Biochemist: The target is the hydrogenase maturation factor HypA from Campylobacterales: MHELAIVQDLFKLCETNAMKNNATNITRVEIQVGRLSGVEPHYLESAFDAFKQGTICNDAKLIINTQDIVVKCDECGFEGVLMENNFLCPTCGSNNLQVTAGEDLFLMRLEME

The starting minibinder is: DEVVYEDSDEVARLVRTRLRRALERRGYEVLELEASVEDGILNIYFKLKGEPYSALVEVPLTRRIVENLNAFIQSVATGAGVRMRLDFNEPISQ

The two are predicted to dock like this:
């Protein structure tokens, strides 16, 4: 049900933007899902497709891109993508990391007509 | 109407040149403009100063379009067949 709440918020964003631009149809929705968001892309896609009927997104294609985990190491100052999920700094091996990206979901692009 | 595969690079070049001119004559400042033909599909992208969106056109390159290229370009310059693309970086949920 977490995915349903997200999809409902996404439809609201889509409707607001369609109205602002006098559009009658959303054709494409692109979002970014962080690897640490707790959201499974295919469950989110299934929820979107199941509930888009009758909305501004009725005929829309959902595109989901994954955002990698981005960290800053407090020991050595490494900043970058964490390629391994062991949460250790790839430069110095420290576990003293701040997550700076990869925890949230973002609307990135709409196409409409 | 049949999709045309020959001379696609020339069509794309003409679209780039003539669409820019058509938009400028209408008082727009063109920030970006690209056109290409890929697998028989004419793709046009442009961005005008002061507009919140990018403009997209994606149509089969048909004989009718090729034979009436200037009329097609003028129609695009007025917004016919144009889809809007908006870019964001907006949280979906709080």
């Amino acid at each position: 049900m977490h995915e349903l709440a997200i999809v409902q918020d996404l439809f609201k964003l889509c409707e607001t933007n369609a109205m602002k631009n006098n559009a009658t149809n959303i054709t494409r929705v692109e979002i970014q899902v962080g690897r640490l968001s707790g959201v499974e892309p295919h469950y989110l896609e299934s929820a979107f497709d199941a509930f888009k009927q009758g909305t501004i997104c009725n005929d829309a294609k959902l595109i989901i891109n994954t955002q990698d985990i981005v960290v800053k190491c407090d020991e050595c100052g490494f900043e970058g993508v964490l390629m391994e999920n062991n949460f250790l700094c790839p430069t110095c091996g420290s576990n003293n990391l701040q997550v700076t990206a990869g925890e949230d979901l973002f609307l990135m692009r709409l196409e409409m007509e | 109407d049949e999709v045309v595969y020959e001379d696609s690079d020339e069509v794309a070049r003409l679209v780039r040149t003539r669409l820019r001119r058509a938009l400028e004559r209408r008082g727009y400042e063109v920030l970006e403009l690209e056109a290409s033909v890929e697998d028989g599909i004419l793709n046009i992208y442009f961005k005008l100063k002061g507009e919140p969106y990018s403009a997209l056109v994606e149509v089969p390159l048909t004989r009718r379009i090729v034979e009436n290229l200037n009329a097609f370009i003028q129609s695009v310059a007025t917004g016919a067949g144009v889809r809007m693309r908006l870019d964001f970086n907006e949280p979906i949920s709080q």

Structural biologist: Every structure and binding change here comes from a model's predictions, not from measurement.

Biochemist: What happens with binder edits R to F at position 85, F to L at 88 and N to V at 89?

Structural biologist: Computed binding goes down sharply. Strand residue F85 still touches target R109 and E111, and loop residue V89 settles against target F106 and M108. But the smaller L88 beside it loses phenylalanine's packing on target N17, M108 and R109, a plausible cost.

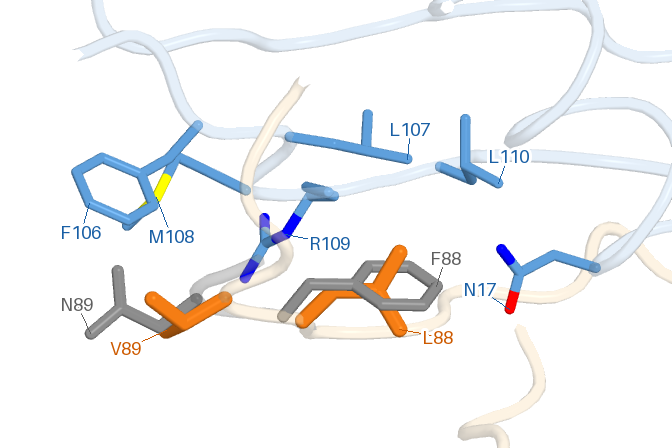
F to L at position 88 and N to V at 89 near target N17 and F106 to L110, with old side chains gray, new ones orange and target residues blue. In every panel, a dashed line is a polar contact in that particular model; a bond that most other predictions lack is treated as absent in the text.

Biochemist: What about R to Q at position 85 with F to W at 88?

Structural biologist: That variant comes out far behind in the prediction, with no reliable placement on the target. Tryptophan may be too bulky for the site by target L107 and L110, though either edit could be responsible.

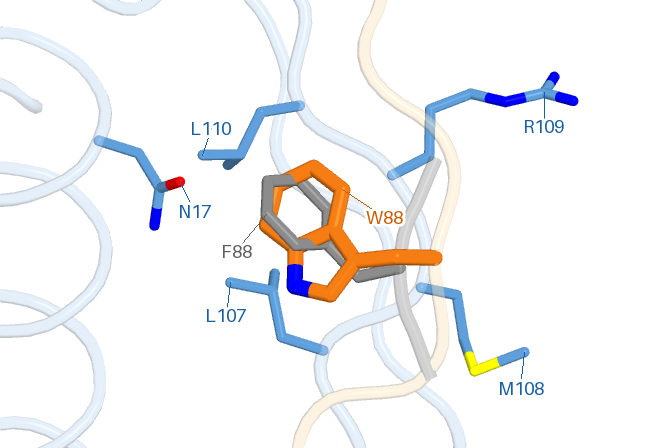
F to W at position 88, with target N17 and L107 to L110.

Biochemist: And R to Y at position 83, R to K at 85 and F to W at 88?

Structural biologist: It is far inferior by the score, and its docking is uncertain. Lysine preserves the charge at 85, so suspicion falls on tryptophan again, and on removing loop residue R83, which forms a salt bridge with target E111.

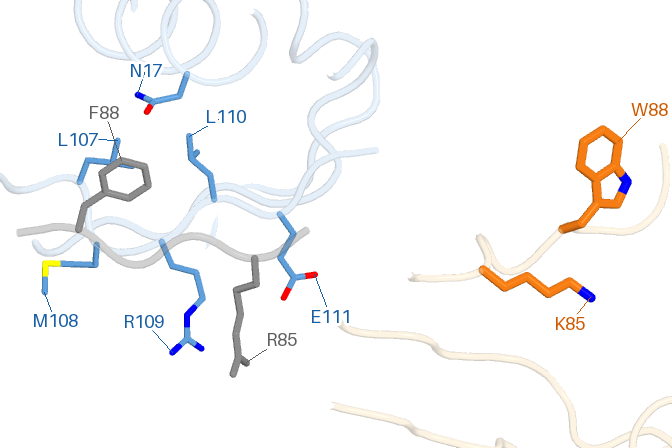
F to W at position 88 and R to K at 85, overlaid on the incumbent's pose beside target N17 and L107 to E111.

Biochemist: How about L to M at position 86, D to V at 87 and F to Y at 88?

Structural biologist: They are predicted to destabilize the complex greatly. On the binder's fourth strand, M86 keeps leucine's contacts, while V87 gives up the salt bridge to target R109. Y88 adds a hydrogen bond to target N17, which may not repay the cost of taking a hydroxyl out of water.

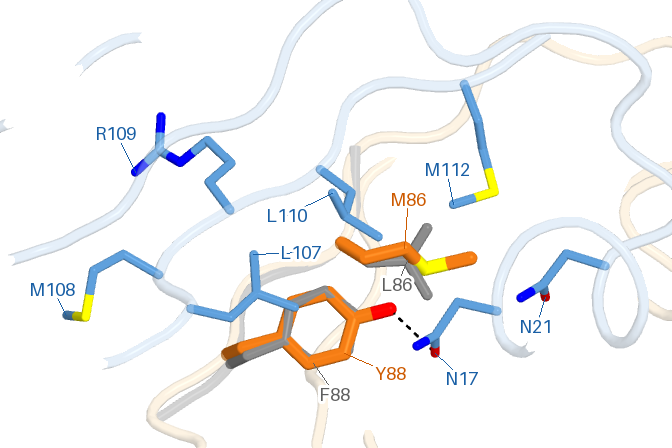
F to Y at position 88 and L to M at 86, near target N17, N21, L110 and M112.

Biochemist: What follows from M to G at position 84 and I to M at 92?

Structural biologist: Computed binding falls steeply, leaving no dependable pose. In the incumbent, strand residue M84 rests against target N21, A23 and M112, and loop residue I92 nestles among target L10, I31 and L105 to L107. Glycine may loosen the strand, and methionine may fit less snugly than branched isoleucine.

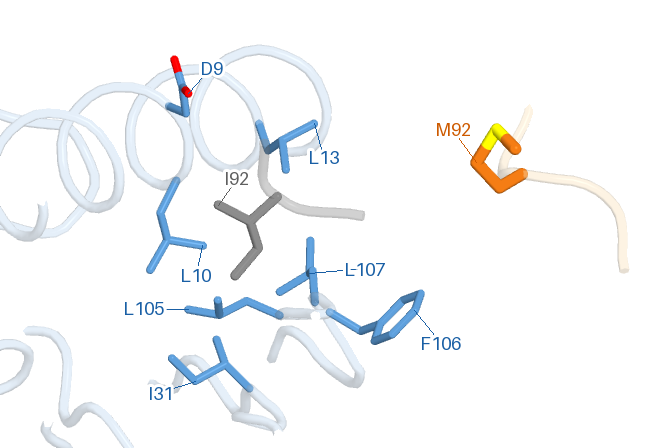
I to M at position 92, overlaid on the incumbent's pose near target L10, I31 and L105 to L107.

Biochemist: Take R to H at position 85 with L to V at 86.

Structural biologist: The pair is computed to be highly unfavorable, and the binder's placement is unresolved. Shorter side chains might miss the surfaces these strand positions normally reach: target R109 and E111 for 85, N21 and M112 for 86.

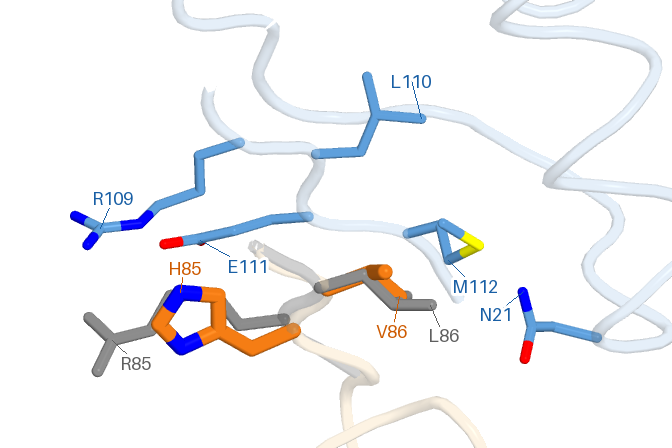
L to V at position 86 and R to H at 85, with target N21 and R109 to M112.

Biochemist: And R to L at position 85, L to Q at 86 and E to T at 90?

Structural biologist: This variant comes out behind in the prediction. L85 retains its packing, and loop residue T90 reaches target L13. Q86 hydrogen-bonds to target N21 but loses contact with M112, perhaps a poor exchange for hydrophobic burial.

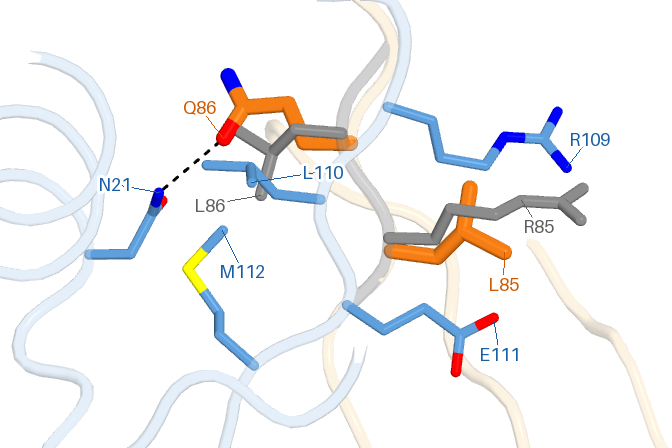
L to Q at position 86 and R to L at 85, beside target N21 and R109 to M112.

Biochemist: What do S to T at position 54 and A to E at 80 do?

Structural biologist: Computed binding goes up, making this the incumbent. Neither position 54, on the third strand, nor 80, in a loop, touches the target consistently before or after, so the contacts don't explain the gain.

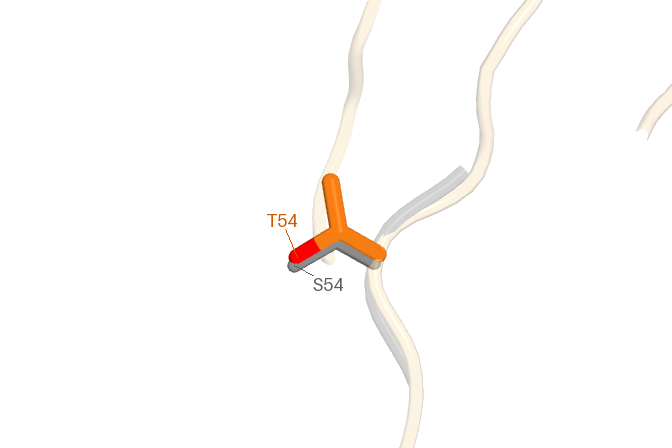
S to T at position 54, with no target residue close enough to draw.

Biochemist: Then R to L at position 26 and S to N at 93?

Structural biologist: They are predicted to stabilize the complex greatly, and both carry forward. Position 26, in the first helix, has no stable target contact, and loop position 93 only grazes target D9 either way. Elsewhere, some packing disappears, but binder E51 gains a salt bridge to target K20, Y53 a hydrogen bond to target N21, and T78 a backbone hydrogen bond to target N22. The benefit may be an indirect shift toward that polar patch.

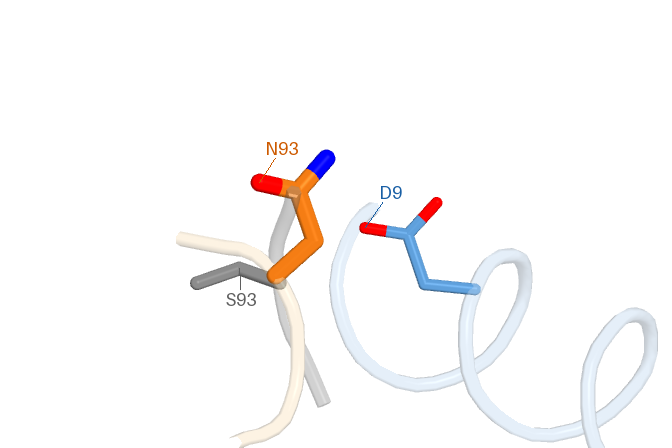
S to N at position 93, beside target D9.

Biochemist: How do M to F at position 84 and F to Q at 88 compare?

Structural biologist: They fall far behind the new incumbent in the prediction. F84 adds packing against target M112. Q88 hydrogen-bonds to target N17 but no longer covers L110, and the links to target K20 and N22 vanish. An amide probably substitutes poorly for the ring.

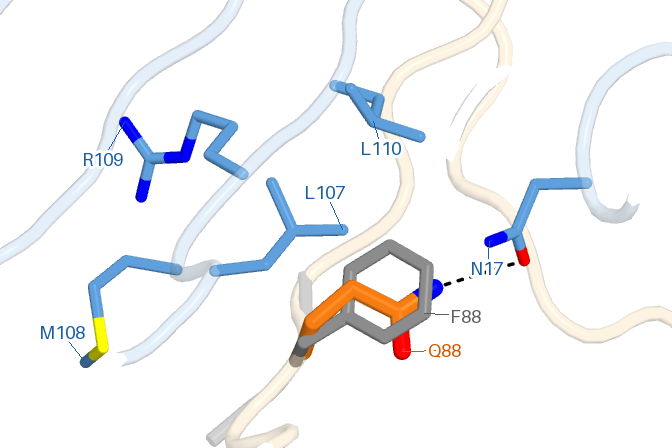
F to Q at position 88, with target N17 and L107 to L110.

Biochemist: What about E to D at position 51, T to Y at 78 and E to I at 90?

Structural biologist: Computed binding is about level, so the incumbent stays. Loop residue D51 preserves the salt bridge to target K20, and helix residue Y78 the backbone bond to target N22. I90 adds contact with target L107, without evident net benefit.

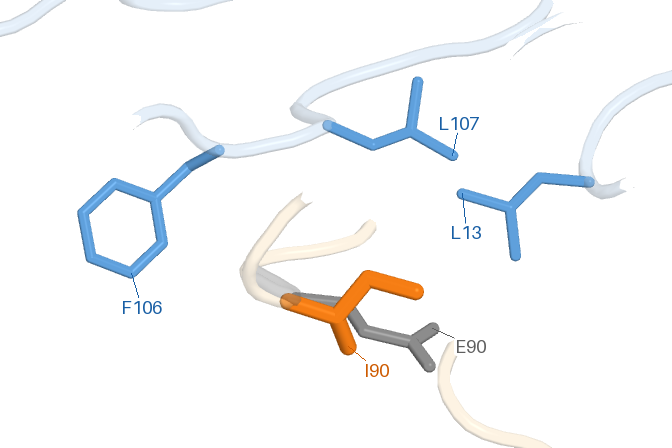
E to I at position 90, near target L13, F106 and L107.

Biochemist: And E to D at position 51, T to I at 78 and R to E at 83?

Structural biologist: That combination is computed to be strongly unfavorable. E83 hydrogen-bonds to target T27, but replaces a salt bridge with negative charge beside target E111 and E113. Repulsion is a likely contributor, and D51 and I78 also disengage from the polar patch.

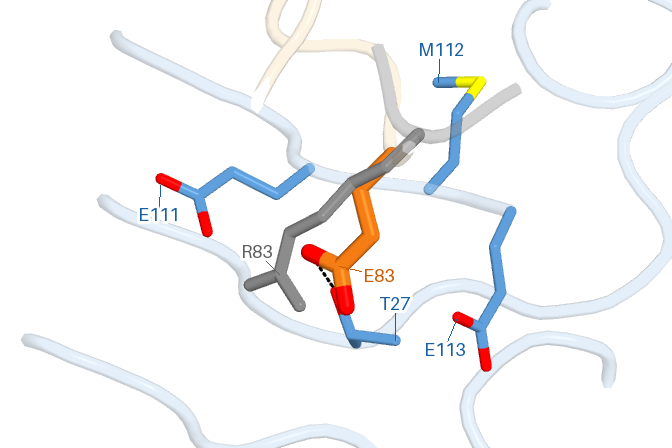
R to E at position 83, near target T27, E111 and E113.

Biochemist: Consider R to E at position 85 with Q to N at 94.

Structural biologist: Computed binding drops a long way. E85 removes the like-charge pairing with target R109 but creates another with target E111, and the polar patch bonds disappear. Terminal position 94 has no lasting contact either way, making 85 the likelier cause.

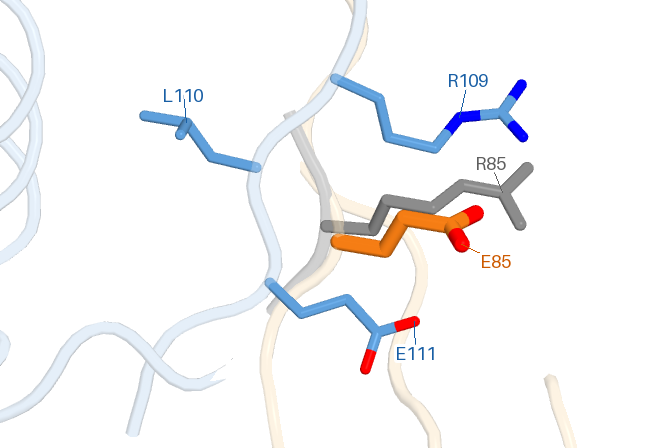
R to E at position 85, beside target R109 to E111.

Biochemist: What of T to I at position 78 and F to Y at 88?

Structural biologist: The variant is much inferior by the score. Y88 keeps the ring's packing and bonds to target N17, but I78 loses target N22, and the links to target K20 and N21 go too. One added hydrogen bond apparently cannot compensate.

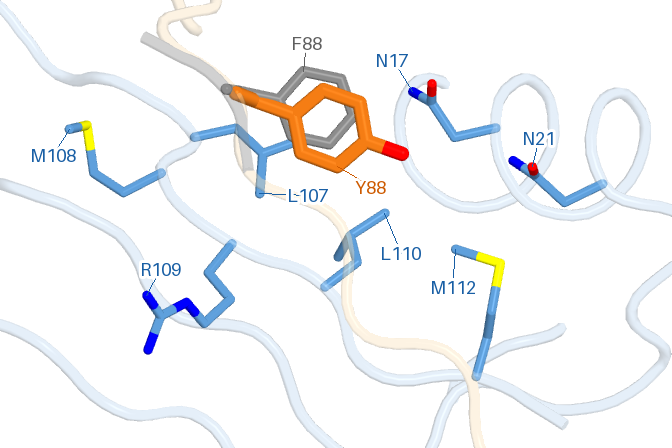
F to Y at position 88, near target N17, N21 and L107 to L110.

Biochemist: And T to N at position 78, V to R at 82 and R to H at 83?

Structural biologist: A large destabilization is predicted. H83 exchanges the salt bridge with target E111 for a hydrogen bond to E113. Loop residue R82 finds no steady partner, where valine brushes target M112 and E113, and N78 lets go of target N22. Weaker charge pairing may contribute.

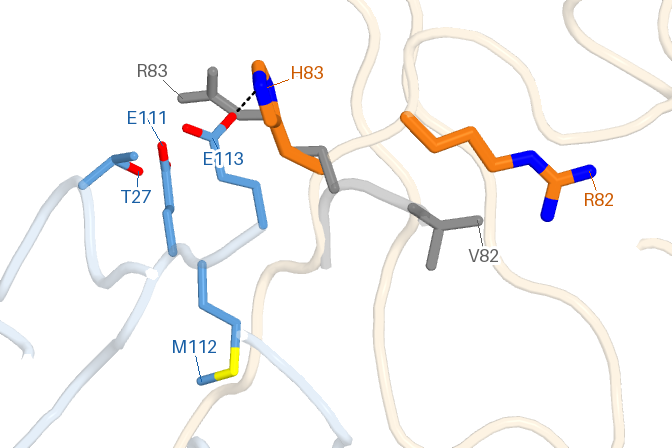
R to H at position 83 and V to R at 82, with target T27 and E111 to E113.

Biochemist: How do A to V at position 12 and N to A at 93 fare?

Structural biologist: They come out far behind in the prediction. Helix position 12 stays out of steady contact, and A93 only brushes target I6 and D9. The polar patch bonds are lost, though the local contacts don't reveal why.

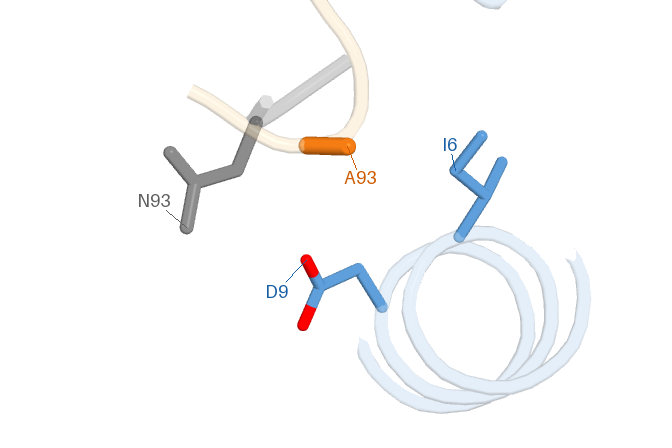
N to A at position 93, near target I6 and D9.

Biochemist: What about L to Y at position 56, Q to E at 74 and E to L at 90?

Structural biologist: This variant is superior by the score and becomes the incumbent. L90 keeps the backbone bond to target L107 and adds hydrophobic contact with target L13. Strand position 56 and helix position 74 have no consistent target partners, so leucine is the most direct explanation, though it isn't isolated.

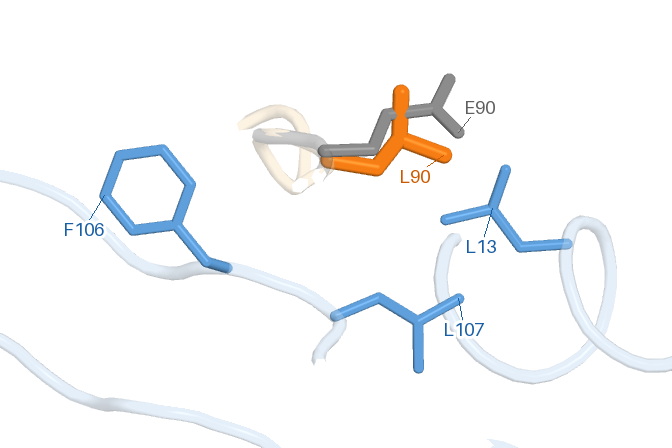
E to L at position 90, with target L13, F106 and L107.

Biochemist: And A to V at position 12, K to R at 49 and N to A at 93?

Structural biologist: Computed binding is essentially unchanged, and the incumbent remains. A93 loses the hydrogen bond N93 now makes to target D9, while position 12 and loop position 49 stay unengaged. The previously costly pair is tolerated here, perhaps owing to the newer background or to R49.

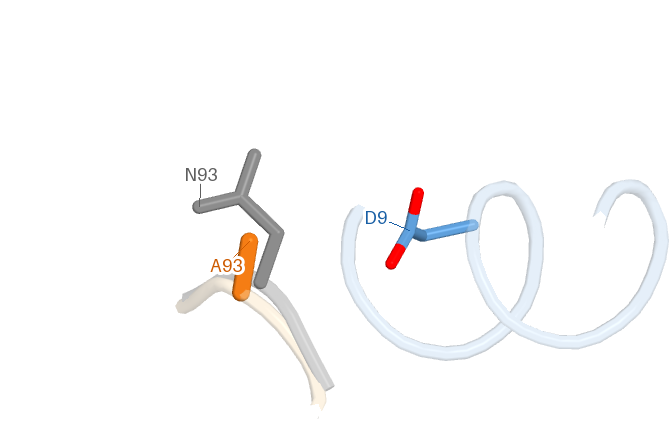
N to A at position 93, beside target D9.

Biochemist: What happens with R to H at position 83, F to I at 88 and I to Q at 92?

Structural biologist: They are computed to be very unfavorable, with no trustworthy binding pose. They remove the arginine now paired with target E113, the ring lying against target L107 to L110, and the hydrophobic side chain by target I31. Any of these could matter.

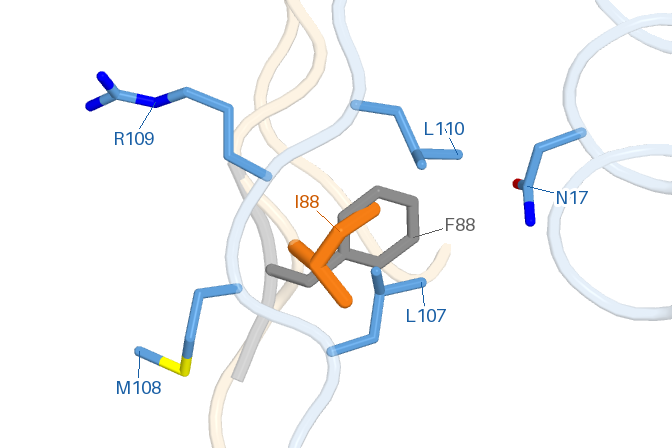
F to I at position 88, overlaid on the incumbent's pose near target N17 and L107 to L110.

Biochemist: Which design is best overall?

Structural biologist: The incumbent carrying L26, T54, Y56, E74, E80, L90 and N93, which has a confidently modelled interface and comes out far ahead of the start in the prediction: DEVVYEDSDEVARLVRTRLRRALERLGYEVLELEASVEDGILNIYFKLKGEPYTAYVEVPLTRRIVENLNAFIESVATGEGVRMRLDFNLPINQ

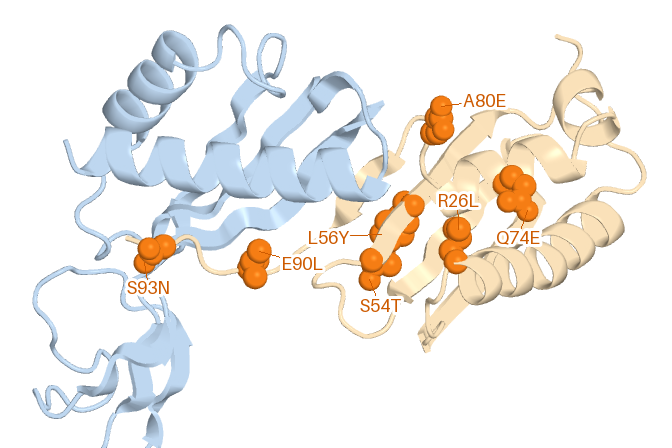
The final complex, with the target pale blue, the binder pale orange and side chains that differ from the start as orange spheres.

Biochemist: So what does this target want from a binder?

Structural biologist: The predictions favor an extended segment running along the target's strand, with binder positions 84, 86, 88, 90 and 92 bonding backbone to backbone with target M112, L110, M108, L107 and L105. Their preferred side chains are hydrophobic: methionine, leucine, phenylalanine, leucine and isoleucine, respectively.

Around that segment, they favor arginine at 83 near target E111 and E113, aspartate at 87 against target R109, and arginine retained at 85 despite the nearby like charge. Bonds from binder 51, 53 and 78 to target K20, N21 and N22 accompany the best designs.

Because the edits come in groups, individual preferences are inferences. Still, the predictions argue against replacing binder F88, putting acids at 83 or 85, shortening 86 or making it polar, and disturbing M84 or I92.